Client: The surface this antibody Fv covers on small ribosomal subunit protein uS15 is mostly helical, with a short loop near the C-terminus.

The target sequence is: MSVTAERKAQIIKEFATVEGDTGSPEVQVAILTERINNLTEHFKDHKKDNHSRRGLLALVSSRRSLLDYLKKKDEARYTKLIGALGIRR

The starting design is: VH: QVQLVQSGAEVKKPGASVKVSCKASGYTFNHHPIHWVRQAPGQGLEWMGWISPGSGDTNYAQKVQGRVTMTADTSTSTAYMDLRSLRSDDTAVYYCARLDYKHGIDVWGQGTTVTVSS VL: DIVMTQTPLSLSVTPGQPASISCKSSQSVQVSPGFNVLYWYLQKPGQPPQLLIYEASNRFSGVPDRFSGSGSGTDFTLKISRVEAEDVGIYYCMQFLNLLATFGQGTKVEIK

Co-folded model of the target and the binder:
Amino acid sequence: MSVTAERKAQIIKEFATVEGDTGSPEVQVAILTERINNLTEHFKDHKKDNHSRRGLLALVSSRRSLLDYLKKKDEARYTKLIGALGIRR
Amino acid sequence: QVQLVQSGAEVKKPGASVKVSCKASGYTFNHHPIHWVRQAPGQGLEWMGWISPGSGDTNYAQKVQGRVTMTADTSTSTAYMDLRSLRSDDTAVYYCARLDYKHGIDVWGQGTTVTVSS
Amino acid sequence: DIVMTQTPLSLSVTPGQPASISCKSSQSVQVSPGFNVLYWYLQKPGQPPQLLIYEASNRFSGVPDRFSGSGSGTDFTLKISRVEAEDVGIYYCMQFLNLLATFGQGTKVEIK
Repeated sequence: MSVTAERKAQIIKEFATVEGDTGSPEVQVAILTERINNLTEHFKDHKKDNHSRRGLLALVSSRRSLLDYLKKKDEARYTKLIGALGIRR
Repeated sequence: QVQLVQSGAEVKKPGASVKVSCKASGYTFNHHPIHWVRQAPGQGLEWMGWISPGSGDTNYAQKVQGRVTMTADTSTSTAYMDLRSLRSDDTAVYYCARLDYKHGIDVWGQGTTVTVSS
Repeated sequence: DIVMTQTPLSLSVTPGQPASISCKSSQSVQVSPGFNVLYWYLQKPGQPPQLLIYEASNRFSGVPDRFSGSGSGTDFTLKISRVEAEDVGIYYCMQFLNLLATFGQGTKVEIK
């Protein structure tokens, strides 16, 4: 499931001010989280869609990689981001 | 403008359950965890937990773990806190509050009084 | 859980005089230099709490500059340079490290 241009712009506005950057780890993680949530809702009604299942696994892996990178480079930014998005894992 | 509006006061007997609602407006509900905080009469603030509306993930304070369920309905922008097996010391005002990325918990609901008495 | 201890629990202040409230955490709430997951709230009589200070030292929008926060690690202070009648209420510190929040006991500020 994709994120609309309008939703992406809202996410950028909300998260980009950390660095003044539209492509920061925070923005990328927020967009990935929206896509993960959208695909997770999709699977409630479309359990046989294996293409979308592989897409979901890729998104989760990408978000984990970005979060791990951010934590190593700047634990303060990581801490704010996981709190703001409610990410336990 | 960002606003959280809570359901009305409740009177319950010990052993019952209560479900408090918190309707959000003026912001993107899915992007902000909702925290629940209660305050017994004459006492301080006690954090109960949070829910992430987009994922449904939750985190609960140990004192209420096992008795509380927090849920969210993203189609109505409403968060819920369900507290079970009520005791008289659950008598309190229950607040919902939203967490903002930049400022932390910055907007609070008006509070919902729950009275538990025999 | 991280225990937040406020002192004093009650203050009676002459209008125009300063007030100072201490908040001590049982563990450091500092994640990195300059970043402490520590917040101050004011609850005026009959109202929900309102945010005053975020991340230990930053004033929230609309908060008068007579309020200031300072400290790091385990020791934090909220100062009101000149207490006004509208500042009456209960002040709470809160930490949110590790996705779990705890509040201090509160400090009641009243006018003499």

How should I read the comparisons?

Consultant: Every structure and outcome here comes from computation, and none from measurement. Binder residues carry H: for the heavy chain or L: for the light chain, while target residues have no prefix. Numbering is sequential along each chain and follows no antibody scheme. Each round is compared with the working design, meaning the best so far.

Client: How does H:L99H compare with the starting design in affinity?

Consultant: It is predicted to outperform it, and becomes the working design. In CDR-H3, leucine rests against A84 alone, whereas histidine covers both G83 and A84. A flat ring may suit the shallow patch that these small residues leave on the helix. Elsewhere, H:H31 gains a hydrogen bond to E34.

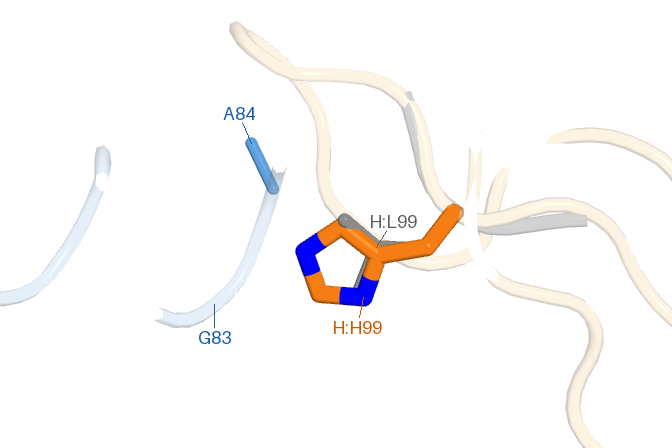
H:L99H beside G83 and A84, with the old side chain gray, the new one orange and target residues blue. The close-ups each come from a single predicted structure, whose polar contacts are dashed; the text counts only contacts that most of the models share.

Client: Would adding H:P33A improve our binder?

Consultant: Yes, the predicted improvement is large, and it is carried forward. Proline in CDR-H1 only leans on A84, but alanine makes a backbone-to-backbone hydrogen bond with it. Proline has no amide hydrogen and restricts the backbone, which probably explains the difference. The surrounding contacts also shift: H:H31 lets go of R7 and E14, H:T28 and H:H32 gain hydrogen bonds to E14, and H:H32 meets F15.

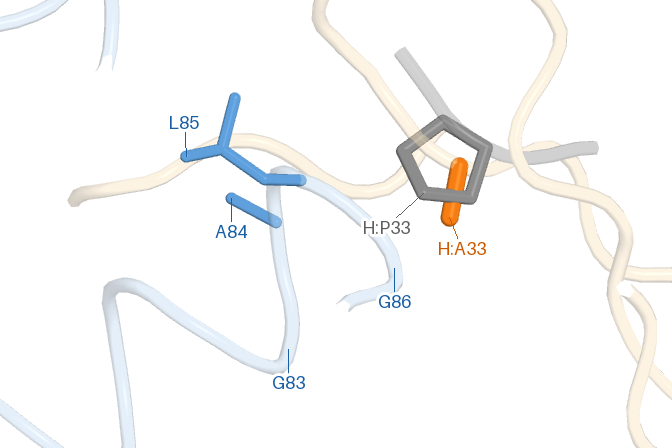
H:P33A with G83, A84, L85 and G86.

Client: Characterise the effect of going back with H:H99L.

Consultant: Unfavourable: predicted binding suffers, so histidine stays. Leucine keeps A84 but gives up G83. This mirrors the first round and suggests that covering both residues helps whether H:33 is proline or alanine.

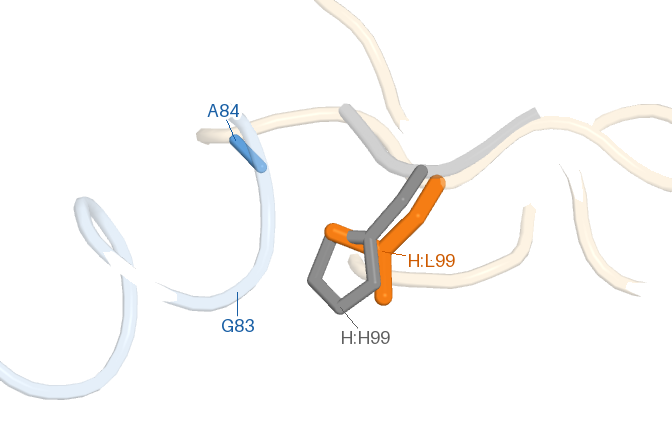
H:H99L next to G83 and A84.

Client: Will H:Y101I let the binder engage more strongly?

Consultant: No, about as strongly in the prediction, and tyrosine remains. This CDR-H3 tyrosine lies against F15, E26, K80 and L81 and hydrogen-bonds to E26. Isoleucine loses the bond, but keeps those neighbours and adds A84. Nonpolar contact seems able to make up for the missing hydroxyl.

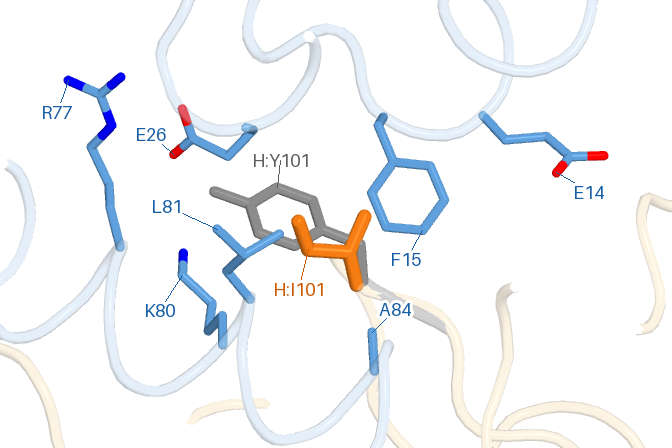
H:Y101I among F15, E26, K80, L81 and A84.

Client: Is binding impaired by H:H99W + H:Y101F?

Consultant: Yes, it is predicted to be severely impaired, and the pair is dropped. Tryptophan still covers G83 and A84. Phenylalanine loses the hydrogen bond to E26, yet retains tyrosine's neighbours and adds T17 and A84. These contacts do not explain so large a loss. Tryptophan may be too bulky, but neither substitution is tested alone.

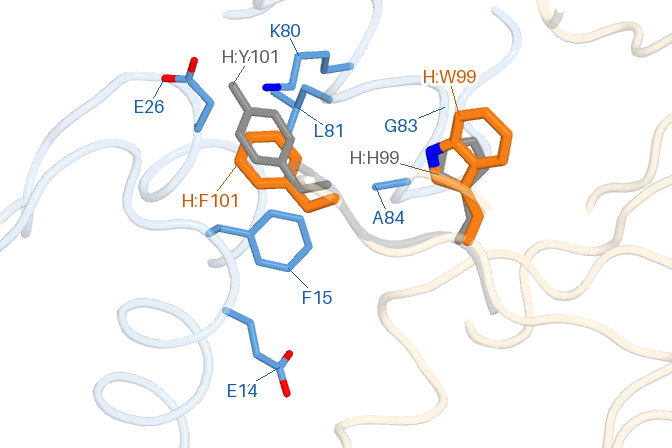
H:H99W + H:Y101F with F15, E26, K80, G83 and A84.

Client: How does H:Y101A + L:E55N compare with the working design?

Consultant: It falls far short in predicted affinity and is set aside. The variant cannot be placed reliably on the target, so its contacts are unknown. Alanine removes the ring that lies against F15 and L81, while asparagine removes the CDR-L2 charge that forms a salt bridge with K80. Either loss could matter.

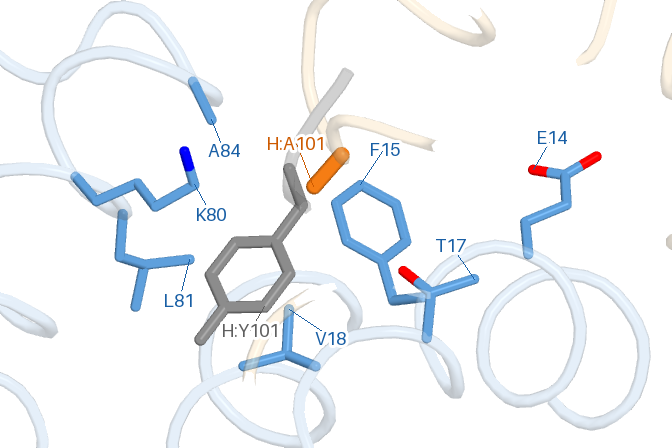
H:Y101A with F15, K80, L81 and A84.

Client: Would switching to H:N59I + L:L99M be an improvement?

Consultant: No, it is computed to be a lateral change, and neither is kept. In CDR-H2, isoleucine settles against R88, which asparagine only grazes. In CDR-L3, methionine extends leucine's contact with I82 to G86 and I87. H:H31 also gains a hydrogen bond to E14. A broader interface evidently need not be a better one.

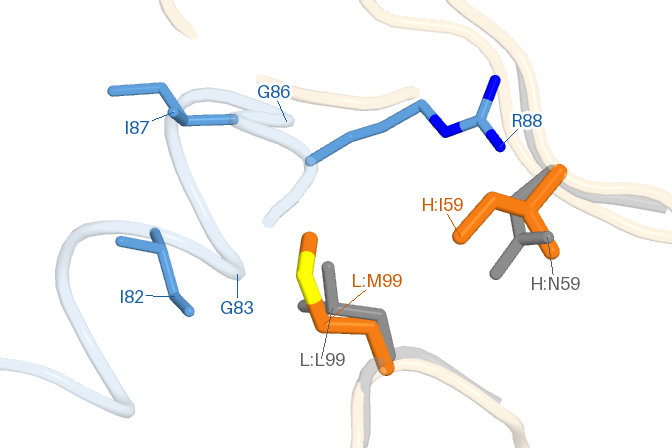
H:N59I + L:L99M near I82, G86, I87 and R88.

Client: What effect does L:S32I have on binding?

Consultant: A strongly unfavourable one in the model, so serine stays. This CDR-L1 residue only brushes A76, and the isoleucine variant yields no trustworthy bound arrangement. Losing so faint a contact cannot account for the result. A larger, branched side chain might crowd the helix or disturb its own loop.

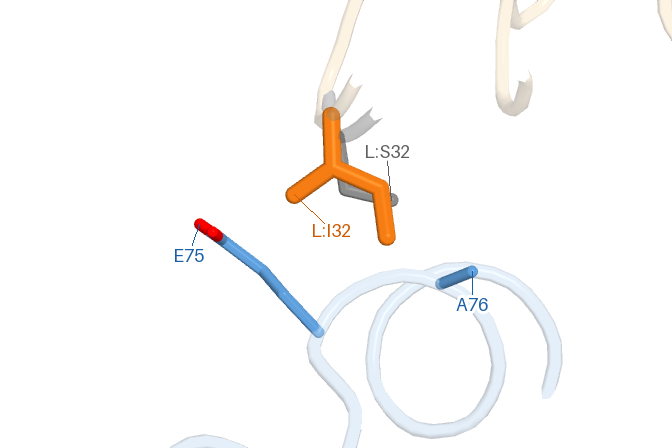
L:S32I laid onto the earlier design's pose, near E75 and A76.

Client: Will H:N30E + L:F96Y give a stronger hold?

Consultant: No, the expected hold is about the same, and the working design stands. Glutamate in CDR-H1 turns a marginal contact with R7 into a salt bridge, while either ring at L:96 in CDR-L3 scarcely reaches G83. An exposed salt bridge often does little more than repay the cost of shedding water, which may apply here.

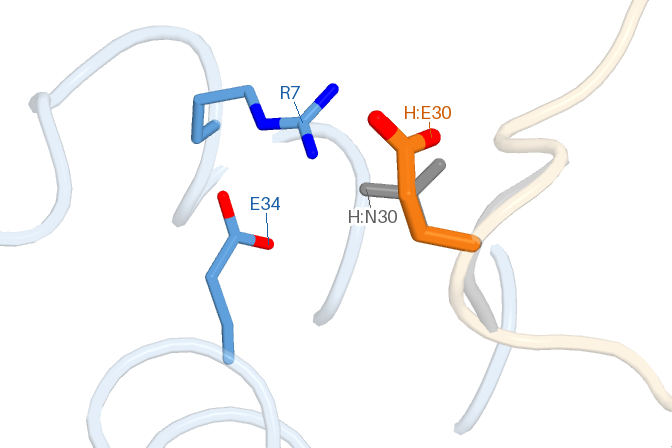
H:N30E with R7 and E34.

Client: Does H:N30S + H:Y101L impair binding?

Consultant: Not at all; predicted binding is enhanced, and both enter the working design. Serine hydrogen-bonds to R7, which asparagine hardly reaches. Leucine gives up E26, keeps F15, K80 and L81, and adds A84. Meanwhile H:H31 trades its hydrogen bond to E34 for one to the backbone of A30, and nestles against A30 and L85. Both the short polar group and the nonpolar filling look suitable, but the credit cannot be divided.

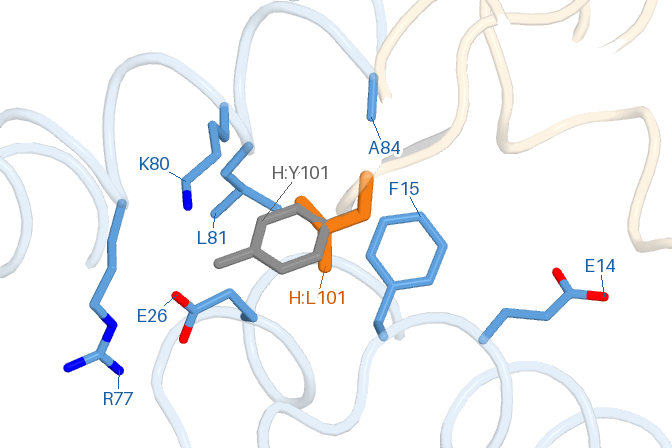
H:Y101L among F15, E26, K80, L81 and A84.

Client: Where does H:T58N + L:V37Y stand against that design?

Consultant: It matches it closely in predicted affinity and is not adopted. In CDR-H2, the backbone hydrogen bond from H:58 to R88 disappears. In CDR-L1, tyrosine lies against T79 and bonds to its backbone, where valine makes only glancing contact, and L:V31 also meets T79. The loss and gains may cancel, or each may be small.

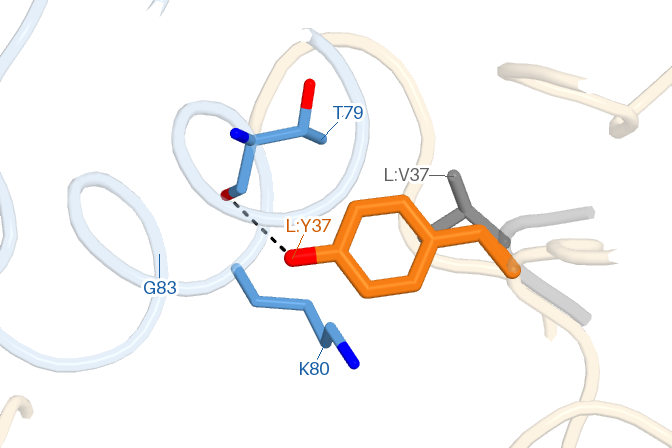
L:V37Y beside T79, K80 and G83.

Client: Would taking H:G54A improve the binder?

Consultant: No, it is a predicted setback, so glycine stays. Glycine in CDR-H2 just skims N37, and alanine just skims T33 and N37. The contacts offer no clear cause. Perhaps the methyl group constrains the loop without reaching far enough to earn anything back.

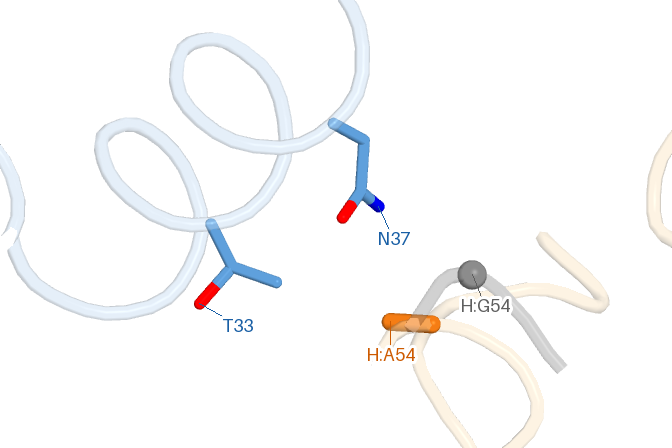
H:G54A near T33 and N37.

Client: Characterise the effect of H:S30R + H:A33D.

Consultant: Very unfavourable: modelled binding suffers greatly, and both are rejected. Serine's bond to R7 and alanine's backbone bond to A84 cannot be followed, because the variant has no dependable placement. Arginine would bring positive charge near R7, and aspartate could bury a charge beside A84. Either is a plausible cause.

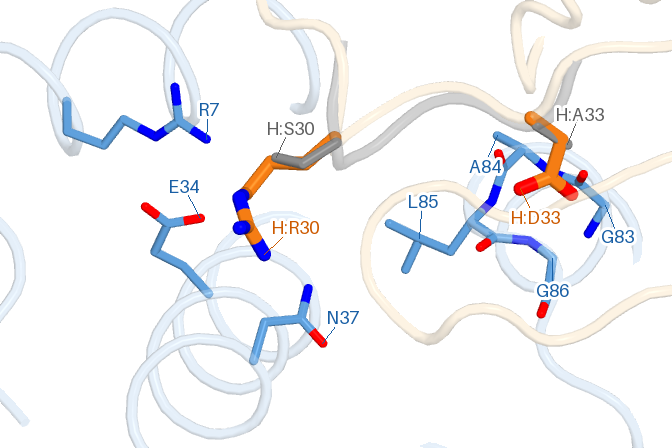
H:S30R + H:A33D laid onto the earlier design's pose, with R7, E34, A84 and L85.

Client: Will L:E55Q make the binder engage more strongly?

Consultant: No, far less strongly by prediction, so glutamate is retained. Glutamate lies against K80 and forms a salt bridge with it, whereas the glutamine variant's position on the target is uncertain. Glutamine is nearly the same size but neutral, which points to the charge as the important feature. That could also explain the result for H:Y101A + L:E55N.

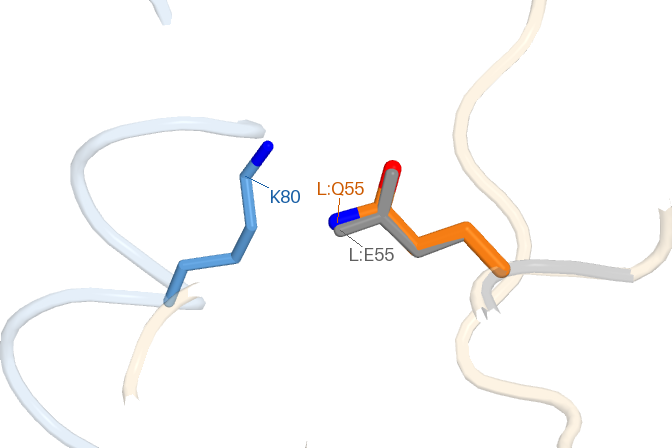
L:E55Q laid onto the earlier design's pose, beside K80.

Client: Is binding impaired by H:L101T?

Consultant: Yes, computed binding is impaired, and leucine stays. Threonine keeps only A84, losing F15, K80 and L81, so it is probably too short and polar for this patch. CDR-H1 rearranges too: the hydrogen bond to R7 passes from H:S30 to H:T28, and H:H31 bonds to E34 instead of the A30 backbone.

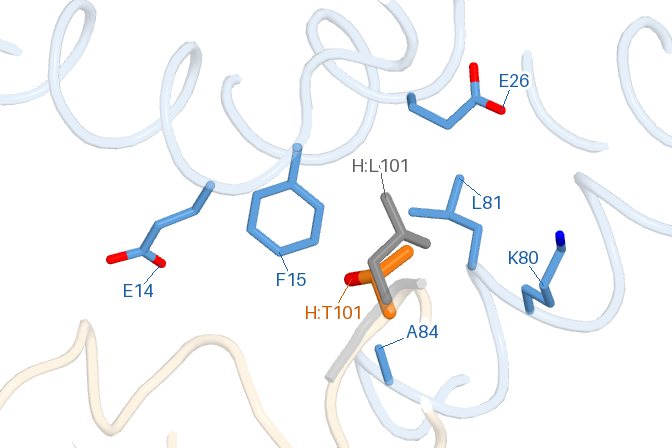
H:L101T with F15, K80, L81 and A84.

Client: How does H:T28I compare in affinity?

Consultant: It is predicted to match the working design closely, and threonine remains. Isoleucine in CDR-H1 loses the side-chain hydrogen bond to E14, preserves the backbone one, and lies along Q10, I11 and E14. The added packing appears to compensate for the lost bond.

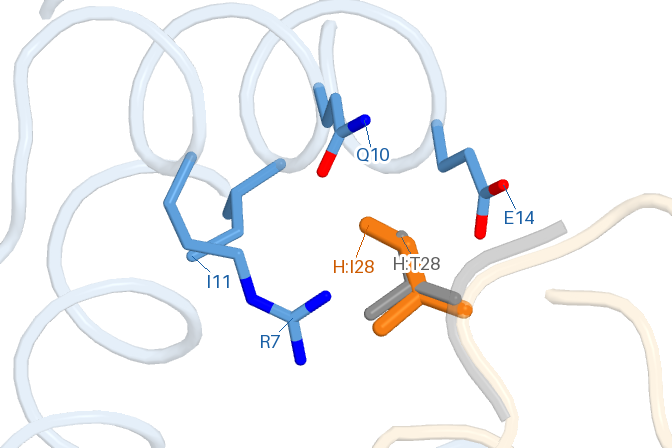
H:T28I alongside R7, Q10, I11 and E14.

Client: Would swapping in H:G54H improve matters?

Consultant: No, the model makes it a sideways move, and it is left out. Where glycine only skims N37, histidine reaches T33 and L85 and hydrogen-bonds to the L85 backbone. Taken with alanine's result, this suggests that a side chain here carries a cost, which histidine's contacts just repay.

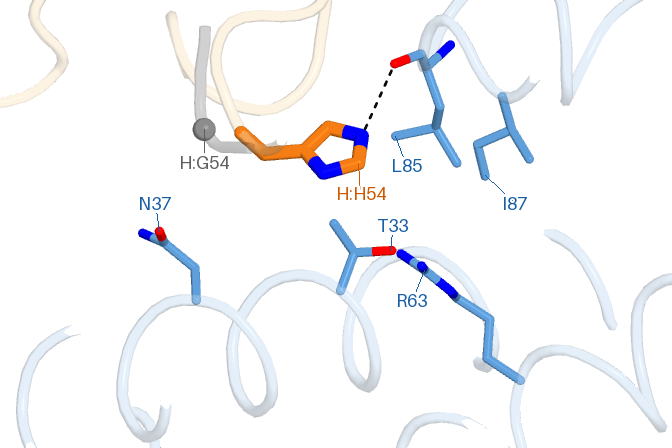
H:G54H with T33, N37 and L85.

Client: What does H:T58S do to binding?

Consultant: It is neutral: expected binding is essentially unaltered, and threonine is kept. Serine preserves the backbone hydrogen bond to R88, and neighbouring H:D57 gains contact with that arginine. Since the bond uses the main chain, threonine's methyl group seems dispensable.

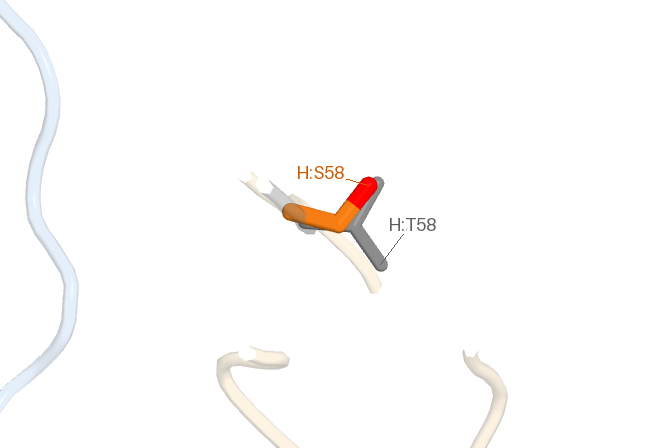
Close-up of H:T58S.

Client: Which design comes out best overall?

Consultant: The one carrying H:N30S + H:P33A + H:L99H + H:Y101L. It is predicted to bind far better than the start, and its interface is modelled with confidence.

Its sequence is: VH: QVQLVQSGAEVKKPGASVKVSCKASGYTFSHHAIHWVRQAPGQGLEWMGWISPGSGDTNYAQKVQGRVTMTADTSTSTAYMDLRSLRSDDTAVYYCARHDLKHGIDVWGQGTTVTVSS VL: DIVMTQTPLSLSVTPGQPASISCKSSQSVQVSPGFNVLYWYLQKPGQPPQLLIYEASNRFSGVPDRFSGSGSGTDFTLKISRVEAEDVGIYYCMQFLNLLATFGQGTKVEIK

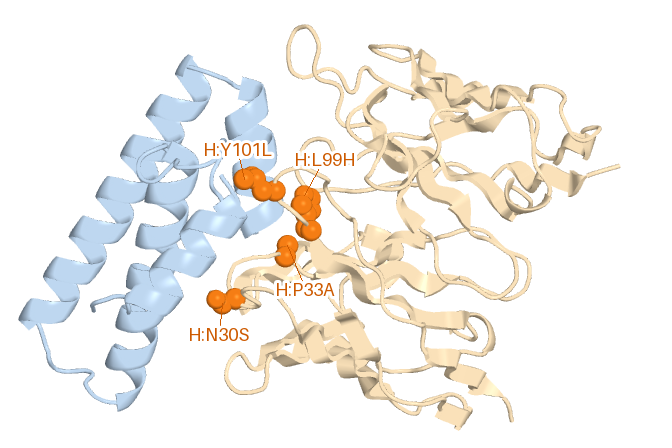
The whole final complex, with the target pale blue, the binder pale orange and side chains that differ from the start as orange spheres.

Client: What does this target want from a binder?

Consultant: The predictions favour a close fit around the helix from K80 to L85. That means alanine at H:33 with its backbone bonded to A84, histidine at H:99 over G83 and A84, and negatively charged glutamate at L:55 facing K80. At H:101 they favour a hydrophobic side chain long enough to reach F15 and L81, with leucine appearing in the best design alongside serine at H:30, which bonds to R7.

Around that core, H:T28 and H:H32 hold E14, H:W50, H:S52 and H:T58 meet the stretch from L85 to R88, and L:F35 covers A76, T79 and K80. Extra contacts at the rim bring little predicted benefit. The predictions argue against proline at H:33, leucine at H:99, threonine at H:101, alanine at H:54, isoleucine at L:32 and loss of the charge at L:55. They also disfavour H:H99W + H:Y101F and H:S30R + H:A33D, although these are judged only as pairs.